# An antibody Fv against ribosomal protein bL12

The target is bL12, a protein of the large ribosomal subunit that helps recruit translation factors.

Target sequence: MSVTKEQVIEFISNMTVLELSQFIKELEEKFGVSAAAPAVGMMMAAPTAASAEAEAEEKTEFDVILKEAGANKIAVIKVVRALTGLGLKEAKDKVDGAPSTLKEGVSKEDAEEAKKQLTEAGATVEVK

The site combines a helix carrying R81, A82 and T84, a glycine-rich turn leading toward E90, and a strand running from T101 to V106. The acidic residues E61, E109 and D110 lie along one flank.

Starting Fv: VH: EVQLVESGGGLVQPGGSLRLSCAASGFTISKYWMHWVRQAPGKGLEWVASIYADDGETYYADSVKGRFTISADTSKNTAYLQMNSLRAEDTAVYYCAREGSGISSLANAVIYWGQGTLVTVSS VL: DIQMTQSPSSLSASVGDRVTITCRASQSIGSRLAWYQQKPGKAPKLLIYSASRLQSGVPSRFSGSRSGTDFTLTISSLQPEDFATYYCQQAYIGILTFGQGTKVEIK

The two are predicted to dock like this:
Amino acid sequence: MSVTKEQVIEFISNMTVLELSQFIKELEEKFGVSAAAPAVGMMMAAPTAASAEAEAEEKTEFDVILKEAGANKIAVIKVVRALTGLGLKEAKDKVDGAPSTLKEGVSKEDAEEAKKQLTEAGATVEVK
Amino acid sequence: EVQLVESGGGLVQPGGSLRLSCAASGFTISKYWMHWVRQAPGKGLEWVASIYADDGETYYADSVKGRFTISADTSKNTAYLQMNSLRAEDTAVYYCAREGSGISSLANAVIYWGQGTLVTVSS
Amino acid sequence: DIQMTQSPSSLSASVGDRVTITCRASQSIGSRLAWYQQKPGKAPKLLIYSASRLQSGVPSRFSGSRSGTDFTLTISSLQPEDFATYYCQQAYIGILTFGQGTKVEIK
Repeated sequence: MSVTKEQVIEFISNMTVLELSQFIKELEEKFGVSAAAPAVGMMMAAPTAASAEAEAEEKTEFDVILKEAGANKIAVIKVVRALTGLGLKEAKDKVDGAPSTLKEGVSKEDAEEAKKQLTEAGATVEVK
Repeated sequence: EVQLVESGGGLVQPGGSLRLSCAASGFTISKYWMHWVRQAPGKGLEWVASIYADDGETYYADSVKGRFTISADTSKNTAYLQMNSLRAEDTAVYYCAREGSGISSLANAVIYWGQGTLVTVSS
Repeated sequence: DIQMTQSPSSLSASVGDRVTITCRASQSIGSRLAWYQQKPGKAPKLLIYSASRLQSGVPSRFSGSRSGTDFTLTISSLQPEDFATYYCQQAYIGILTFGQGTKVEIK
């Protein structure tokens, strides 16, 4: 059975943005990779004040970046482990290697909850 | 293509032992939670044990602690379940399973399951 | 220990019916909840992850939602291939917990 490039393009073209995002996540898992944090949906020069940006850029997926661990690395490691399920060594490496990415492509609600928990443990966190 | 293939199931008497294998392909097992999940005939899914092979971290269900040992050989890309002191209630299909990557949106979900291997404990 | 209480344990429904299955977590798990479909003799299949995200290749009649520690799987219009057993599942640092399952049968 063969699938042509054109069939793949048609399939993708009929997806909503949410469906495409889910498809990319499945591919990430299938190939054992994660998409790099996107080089930003860069704001081009803002053409008009607010309305075009509000319409064009409601993000549905967010990354959680640990900027600094703060004074209590042990507390931050525990939270990172709970949020990610990473093995202890990998969680420690993420915290020691800040700035580091802790979650990719999560909902706004999940990203803000992660930020809240990490901040309560003493970390500095960015959601983008 | 990710695949998980279990083997080593069979019939064993109470008090006996078996070793199950889960051969993985299409990914490297070291940085994923690998699980054993069992299902007794006509019953629901029951988590048994898990390993994060990168650092050797393991967990066990209370029903199997002290009797079962999960391990991994990363050079063979294979996880194992050593089952000792088997009881009739351990009779089940045993599935090997892999969780999603911890930083992805699929974290905490089991994405890939093997076909299962039947263990029957009967005198 | 986190427990997942799934209800109902079984239900009977007709093709075209709207079906709702619930899971309640014994403590907060955020959105870390997955739903599986299992047919006899087969391994479980992932339907929904992160409480509400549809796995690729799963029909859009399946949806998931969360309210606090209550989680719902909905099948908007039941199809013949949807008669199966459904499980919810959460994970916490390598430990999995499944609901007891819901068998969806033909009325």

All structures and binding effects here come from computation, and none is an experimental result. Numbering is sequential along each chain. Binder residues are marked VH or VL, and unmarked residues belong to the target. Each mutant is built on, and compared with, the current lead, which is at first the starting Fv.

## The VL contacts and the CDR-H3 backbone

With VL R53G and VL Y92A, the Fv scores below the current lead. VL R53 forms a salt bridge with E61 and a hydrogen bond to the G105 backbone, while VL Y92 rests against A82. Glycine and alanine cannot supply these side-chain interactions, which may be why the model finds no reliable pose.

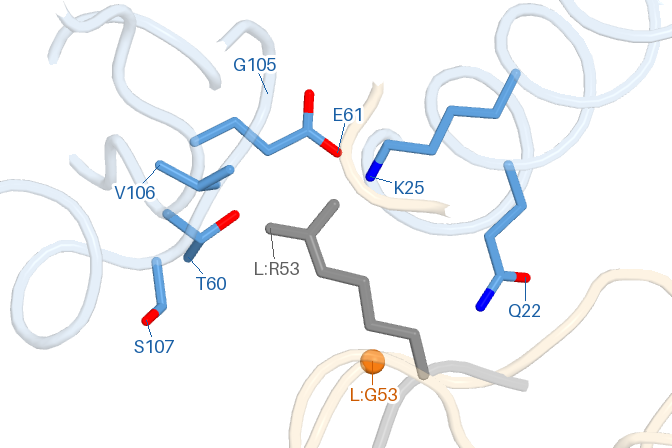
VL R53G near E61, G105 and V106, with the old side chain in gray, the new in orange and target residues in blue. The close-ups each come from a single predicted structure, whose polar contacts are dashed; the text follows the consensus of the predictions, so the two can differ.

A mutant combining VH G102D, VL S31H and VL I93W is far less likely to bind, by the model. In the lead, the VH G102 backbone hydrogen-bonds to K103, VL S31 hydrogen-bonds to D110, and VL I93 lies against R81 and A82. Every replacement is larger, so crowding is plausible, but the mutant's placement is too uncertain to tell.

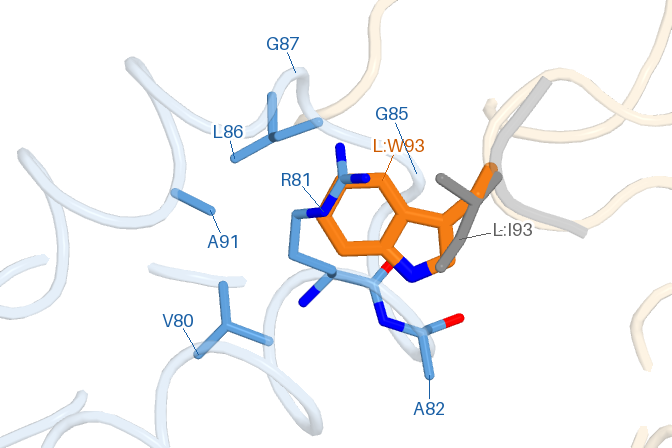
VL I93W near R81, A82 and G85, with the mutant laid onto the earlier pose.

## CDR-H3 along the target strand

Predicted binding is stronger with VH Y52W, VH I103G and VH S105P. The broader ring of VH W52 keeps the tyrosine's contacts with G87 and E90 and also reaches L86. VH G103 gives up packing on L102, but retains the backbone hydrogen bond with E104 and adds one with T84. VH P105 settles against G105 and V106, which the serine only grazes.

The pose shifts, bringing VL R32 onto L83 and breaking backbone-mediated bonds to L88 and K103. Better nonpolar packing may outweigh those losses, though no single mutation can take the credit. This mutant becomes the current lead.

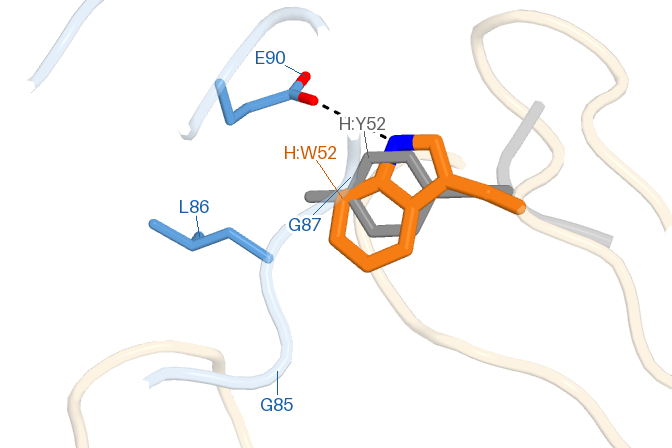
VH Y52W beside G85, L86, G87 and E90.

Adding VH E99Q and VH G103M gives a design expected to be a stronger binder. The flexible methionine lies along T101, L102, K103 and E104, keeping the backbone bond with E104. VH G102 takes over the bond with T84, and both it and VH S104 regain their bonds to K103. VH Q99 only brushes G85, but removes a charge from a position with no steady target contact. Fuller coverage of the strand is a likely contributor, and both mutations are carried forward.

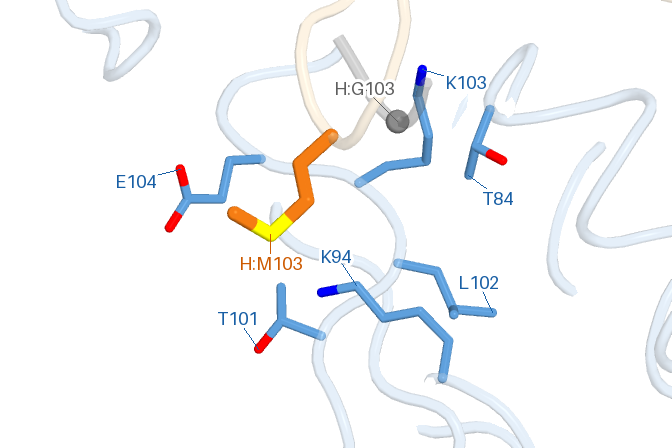
VH G103M beside the strand from T101 to E104, with T84 and K94.

## The E90 patch and the neighbouring loops

The pair VH K31Y and VH W52F scores below the current lead. VH K31 has a salt bridge with E90, which the neutral tyrosine scarcely reaches. VH F52 covers the same L86, G87 and E90 surface as tryptophan, so the lost charge pair is the more evident suspect. The bond from VH G102 to K103 also disappears.

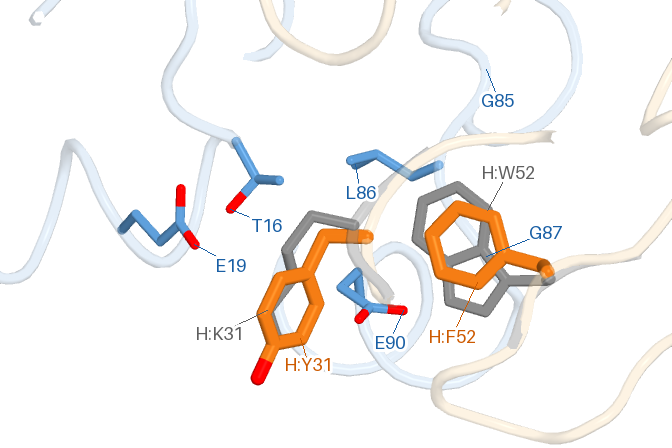
VH W52F and VH K31Y near L86, G87 and E90, with the old binder laid onto the new pose.

Predicted binding is much weaker for VH G102A, VL S50R and VL S56G together. VH A102 touches L86 but loses glycine's backbone bonds with T84 and K103, and VH M103 moves from much of the strand toward T84 and L86. VL R50 gains packing on V106 and a salt bridge with D110, while VL position 56 has no steady contact either way. Even a methyl group at VH 102 may disturb the loop by more than a new charge pair can repay.

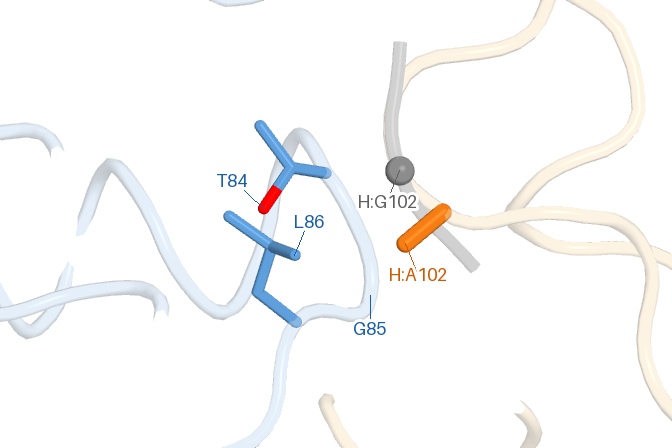
VH G102A beside T84, G85 and L86.

The mutant carrying VH D54T and VL I93E is expected to be a weaker binder. Threonine removes a negative charge near E90, but VH D55 now approaches that residue and the VH K31 salt bridge is lost. VL E93 touches R81 without forming a salt bridge and loses isoleucine's contact with A82. Changes that look electrostatically helpful thus yield no new charge pair.

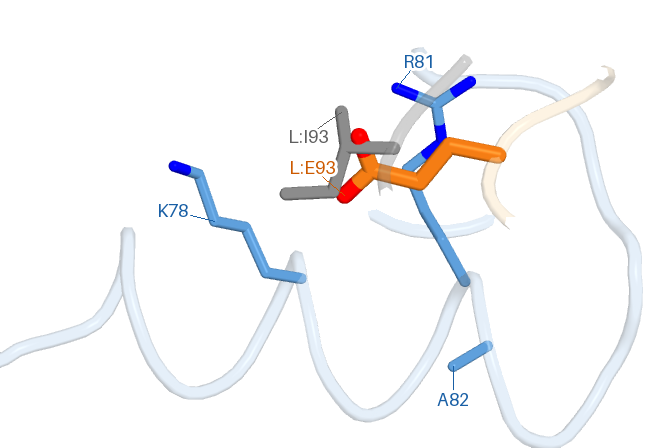
VL I93E beside K78, R81 and A82.

With VH S30T and VH A53P, the Fv scores above the current lead. Neither position has a steady target contact before or after, and the one gain is that VH K31 now packs against E90. The contacts explain little, although proline restricts the backbone and may help hold CDR-H2 in a useful shape. Both mutations join the lead.

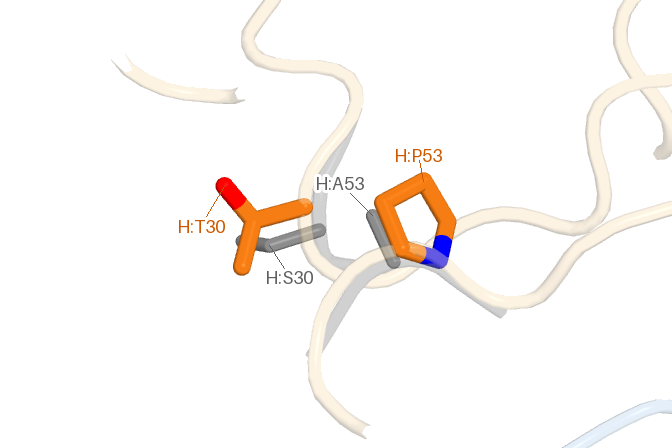
VH S30T and VH A53P, with no target residue close enough to be drawn.

VH K31W with VL Y92D makes the Fv much less likely to bind, by the model. Tryptophan packs against E90 and hydrogen-bonds to it, but cannot replace the salt bridge. VL D92 loses tyrosine's contact with A82, a small nonpolar residue with little to offer a carboxylate. CDR-H3 also loses its backbone bond with T84 and some strand packing, so the cost appears to be spread across the interface.

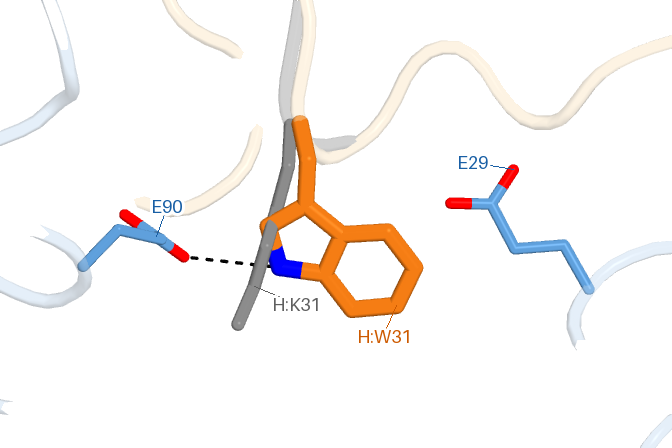
VH K31W near E29 and E90, with the old binder laid onto the new pose.

## The strand edge and the charged flanks

Predicted binding weakens with VH M103G and VH P105D. Glycine bonds to the T84 backbone but gives up methionine's strand packing and the bond with E104, while aspartate loses proline's contact with V106. The pose shifts, and VH G102 and VH S104 lose their backbone bonds. Glycine at VH 103 belongs to an earlier lead, so its effect probably depends on its neighbours, including the proline.

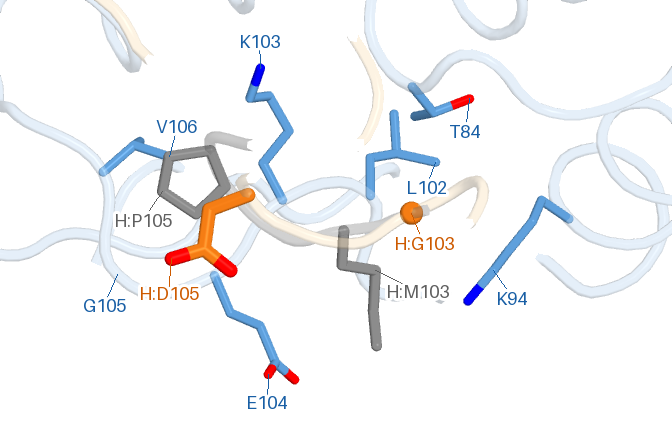
VH M103G and VH P105D near T84 and the strand from L102 to V106.

The combination of VH E57Q, VH M103E and VL R32Y scores below the current lead. VH E103 preserves the strand contacts and adds a salt bridge with K94. However, neutral VH Q57 loses the salt bridge with R81, and VL Y32 touches only L83, whereas arginine also covers A82. These losses, with that of the bond from VH G102 to K103, seem to outweigh the gain.

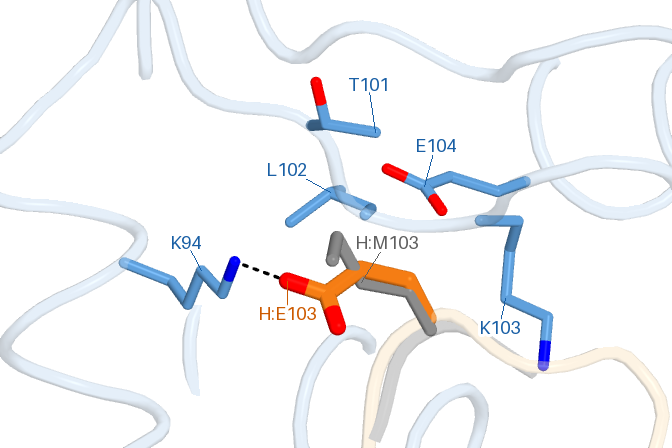
VH M103E beside K94 and the strand from T101 to E104.

A mutant with VH E57V and VL S50D is likewise expected to be a weaker binder. Valine also forfeits the R81 salt bridge. VL D50 presses a negative charge against D110, which serine hardly touches, and VH G102 again loses its bond to K103. Lost attraction and added repulsion could both contribute.

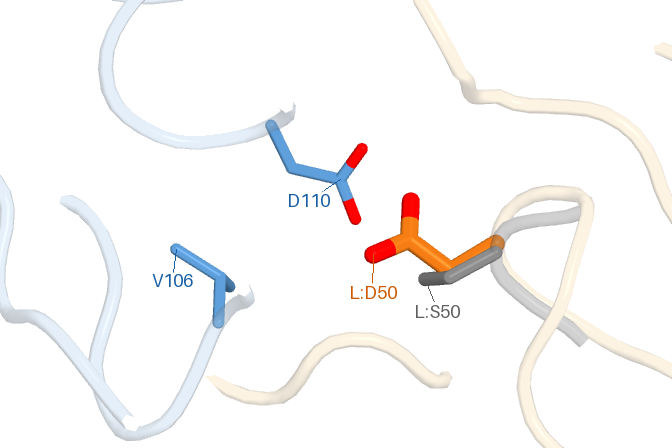
VL S50D beside V106 and D110.

Introducing VH D54Y and VH S101W leaves predicted binding far weaker. Tyrosine removes the like charge near E90 and packs against K89. Tryptophan makes no steady contact where serine skims T84, G85 and L86. Meanwhile, VH G102 loses its bond with T84 and VH N108 its bond to A82, suggesting that the large ring unsettles CDR-H3.

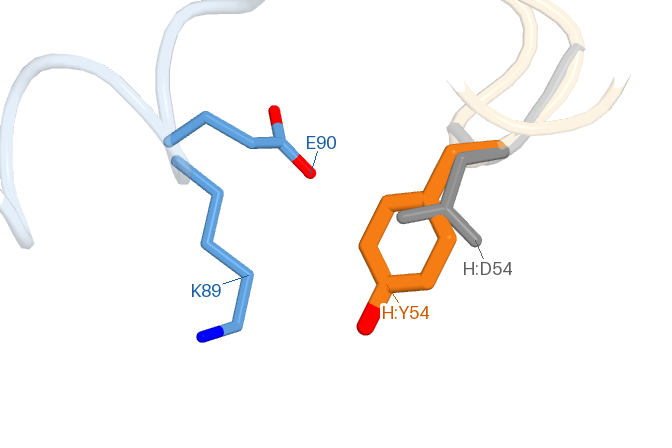
VH D54Y beside K89 and E90, with the old binder laid onto the new pose.

The mutant with VH W52Y, VH M103T and VH P105S scores about level with the current lead. In a shifted pose, tyrosine covers the same patch as tryptophan and hydrogen-bonds to E90 and the G87 backbone. Threonine keeps the strand contacts and adds a hydrogen bond to E104, while serine trades packing on V106 for a hydrogen bond to D110. This more polar set appears to be a comparable solution, and the lead stays unchanged.

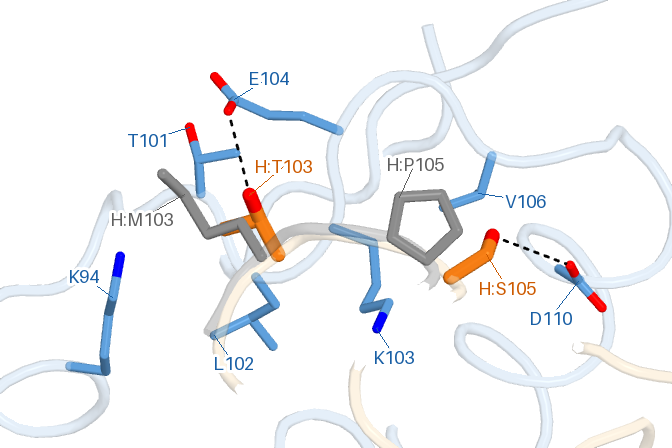
VH M103T and VH P105S near the strand from T101 to E104, V106 and D110.

## The helix around A82

With VL S31N and VL R32H, the Fv is less likely to bind, by the model. Asparagine keeps the hydrogen bond to D110 and adds packing there. Histidine retains L83 but loses A82, as tyrosine does at this position. Arginine's long side chain may be better suited to spanning both residues.

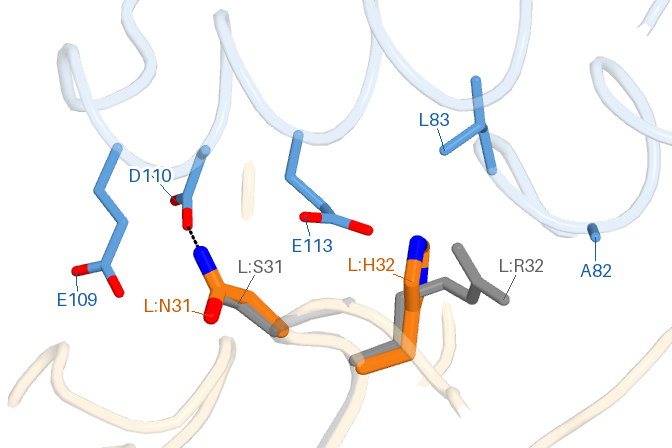
VL S31N and VL R32H near A82, L83 and D110, with the old binder laid onto the new pose.

VH G102D paired with VL I93F scores far below the current lead. Aspartate keeps the backbone bond with T84 but loses the one to K103. Phenylalanine lies against K78 and R81, leaving A82. Every mutant that replaces VH G102 fares much worse, which suggests a need for glycine, although each carries other mutations too.

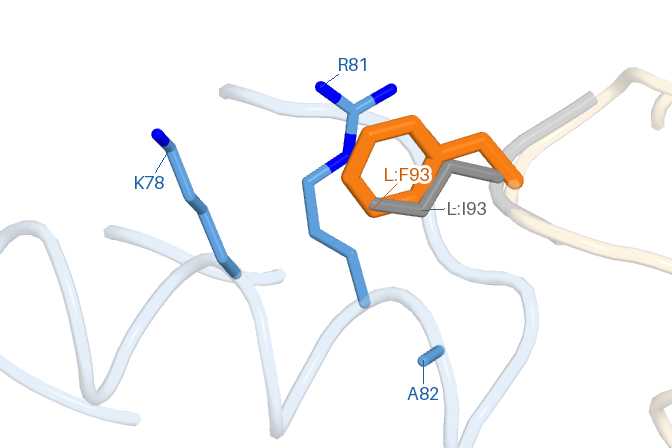
VL I93F beside K78, R81 and A82, with the old binder laid onto the new pose.

The Fv bearing VH Q99S, VH S104R and VH N108H is expected to be a much weaker binder. In the lead, VH Q99 brushes G85, the VH S104 backbone bonds to K103, and VH N108 hydrogen-bonds to the backbone of A82 and L83. An amide suits the exposed backbone at a helix end, and histidine may not reproduce its geometry. With no dependable pose for the mutant, the cause remains open.

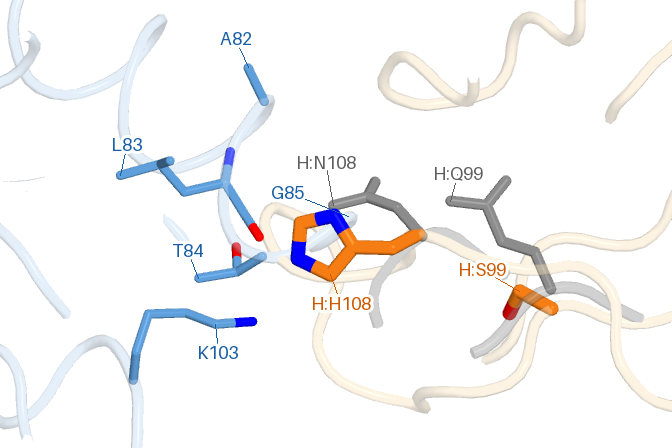
VH N108H and VH Q99S near A82, L83, T84 and G85, with the mutant laid onto the earlier pose.

## The interface as a whole

The best design carries VH S30T, Y52W, A53P, E99Q, I103M and S105P, with VL unchanged. It scores far above the starting Fv, and its interface is predicted with confidence.

Final Fv: VH: EVQLVESGGGLVQPGGSLRLSCAASGFTITKYWMHWVRQAPGKGLEWVASIWPDDGETYYADSVKGRFTISADTSKNTAYLQMNSLRAEDTAVYYCARQGSGMSPLANAVIYWGQGTLVTVSS VL: DIQMTQSPSSLSASVGDRVTITCRASQSIGSRLAWYQQKPGKAPKLLIYSASRLQSGVPSRFSGSRSGTDFTLTISSLQPEDFATYYCQQAYIGILTFGQGTKVEIK

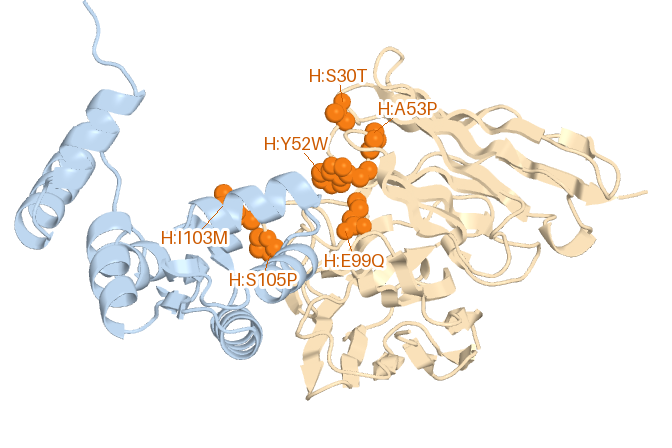
The final complex, with the target in pale blue, the binder in pale orange and side chains that differ from the start as orange spheres.

The predictions favor a CDR-H3 whose backbone bonds to T84, K103 and E104. That arrangement goes with a small residue at VH 101, glycine at VH 102, and asparagine at VH 108 against the helix end. Methionine at VH 103 and proline at VH 105 cover the strand, with an aromatic ring at VH 52 over L86, G87 and E90. Threonine, serine and tyrosine at those respective positions do about as well when introduced together. Just outside the contact surface, the model favors VH T30 and VH P53 as a pair.

Around this core, the favored charge pairs are VH K31 with E90, VH E57 with R81, and VL R53 with E61, while VL R66 meets E109 and VL S31 hydrogen-bonds to D110. VL R32, VL Y92 and VL I93 provide the packing around A82. Since the mutations come in groups, these individual preferences are inferences. The predictions argue against adding bulk at VH 101 or 102, placing an acid beside D110, uncovering A82, or giving up an established salt bridge for a contact elsewhere.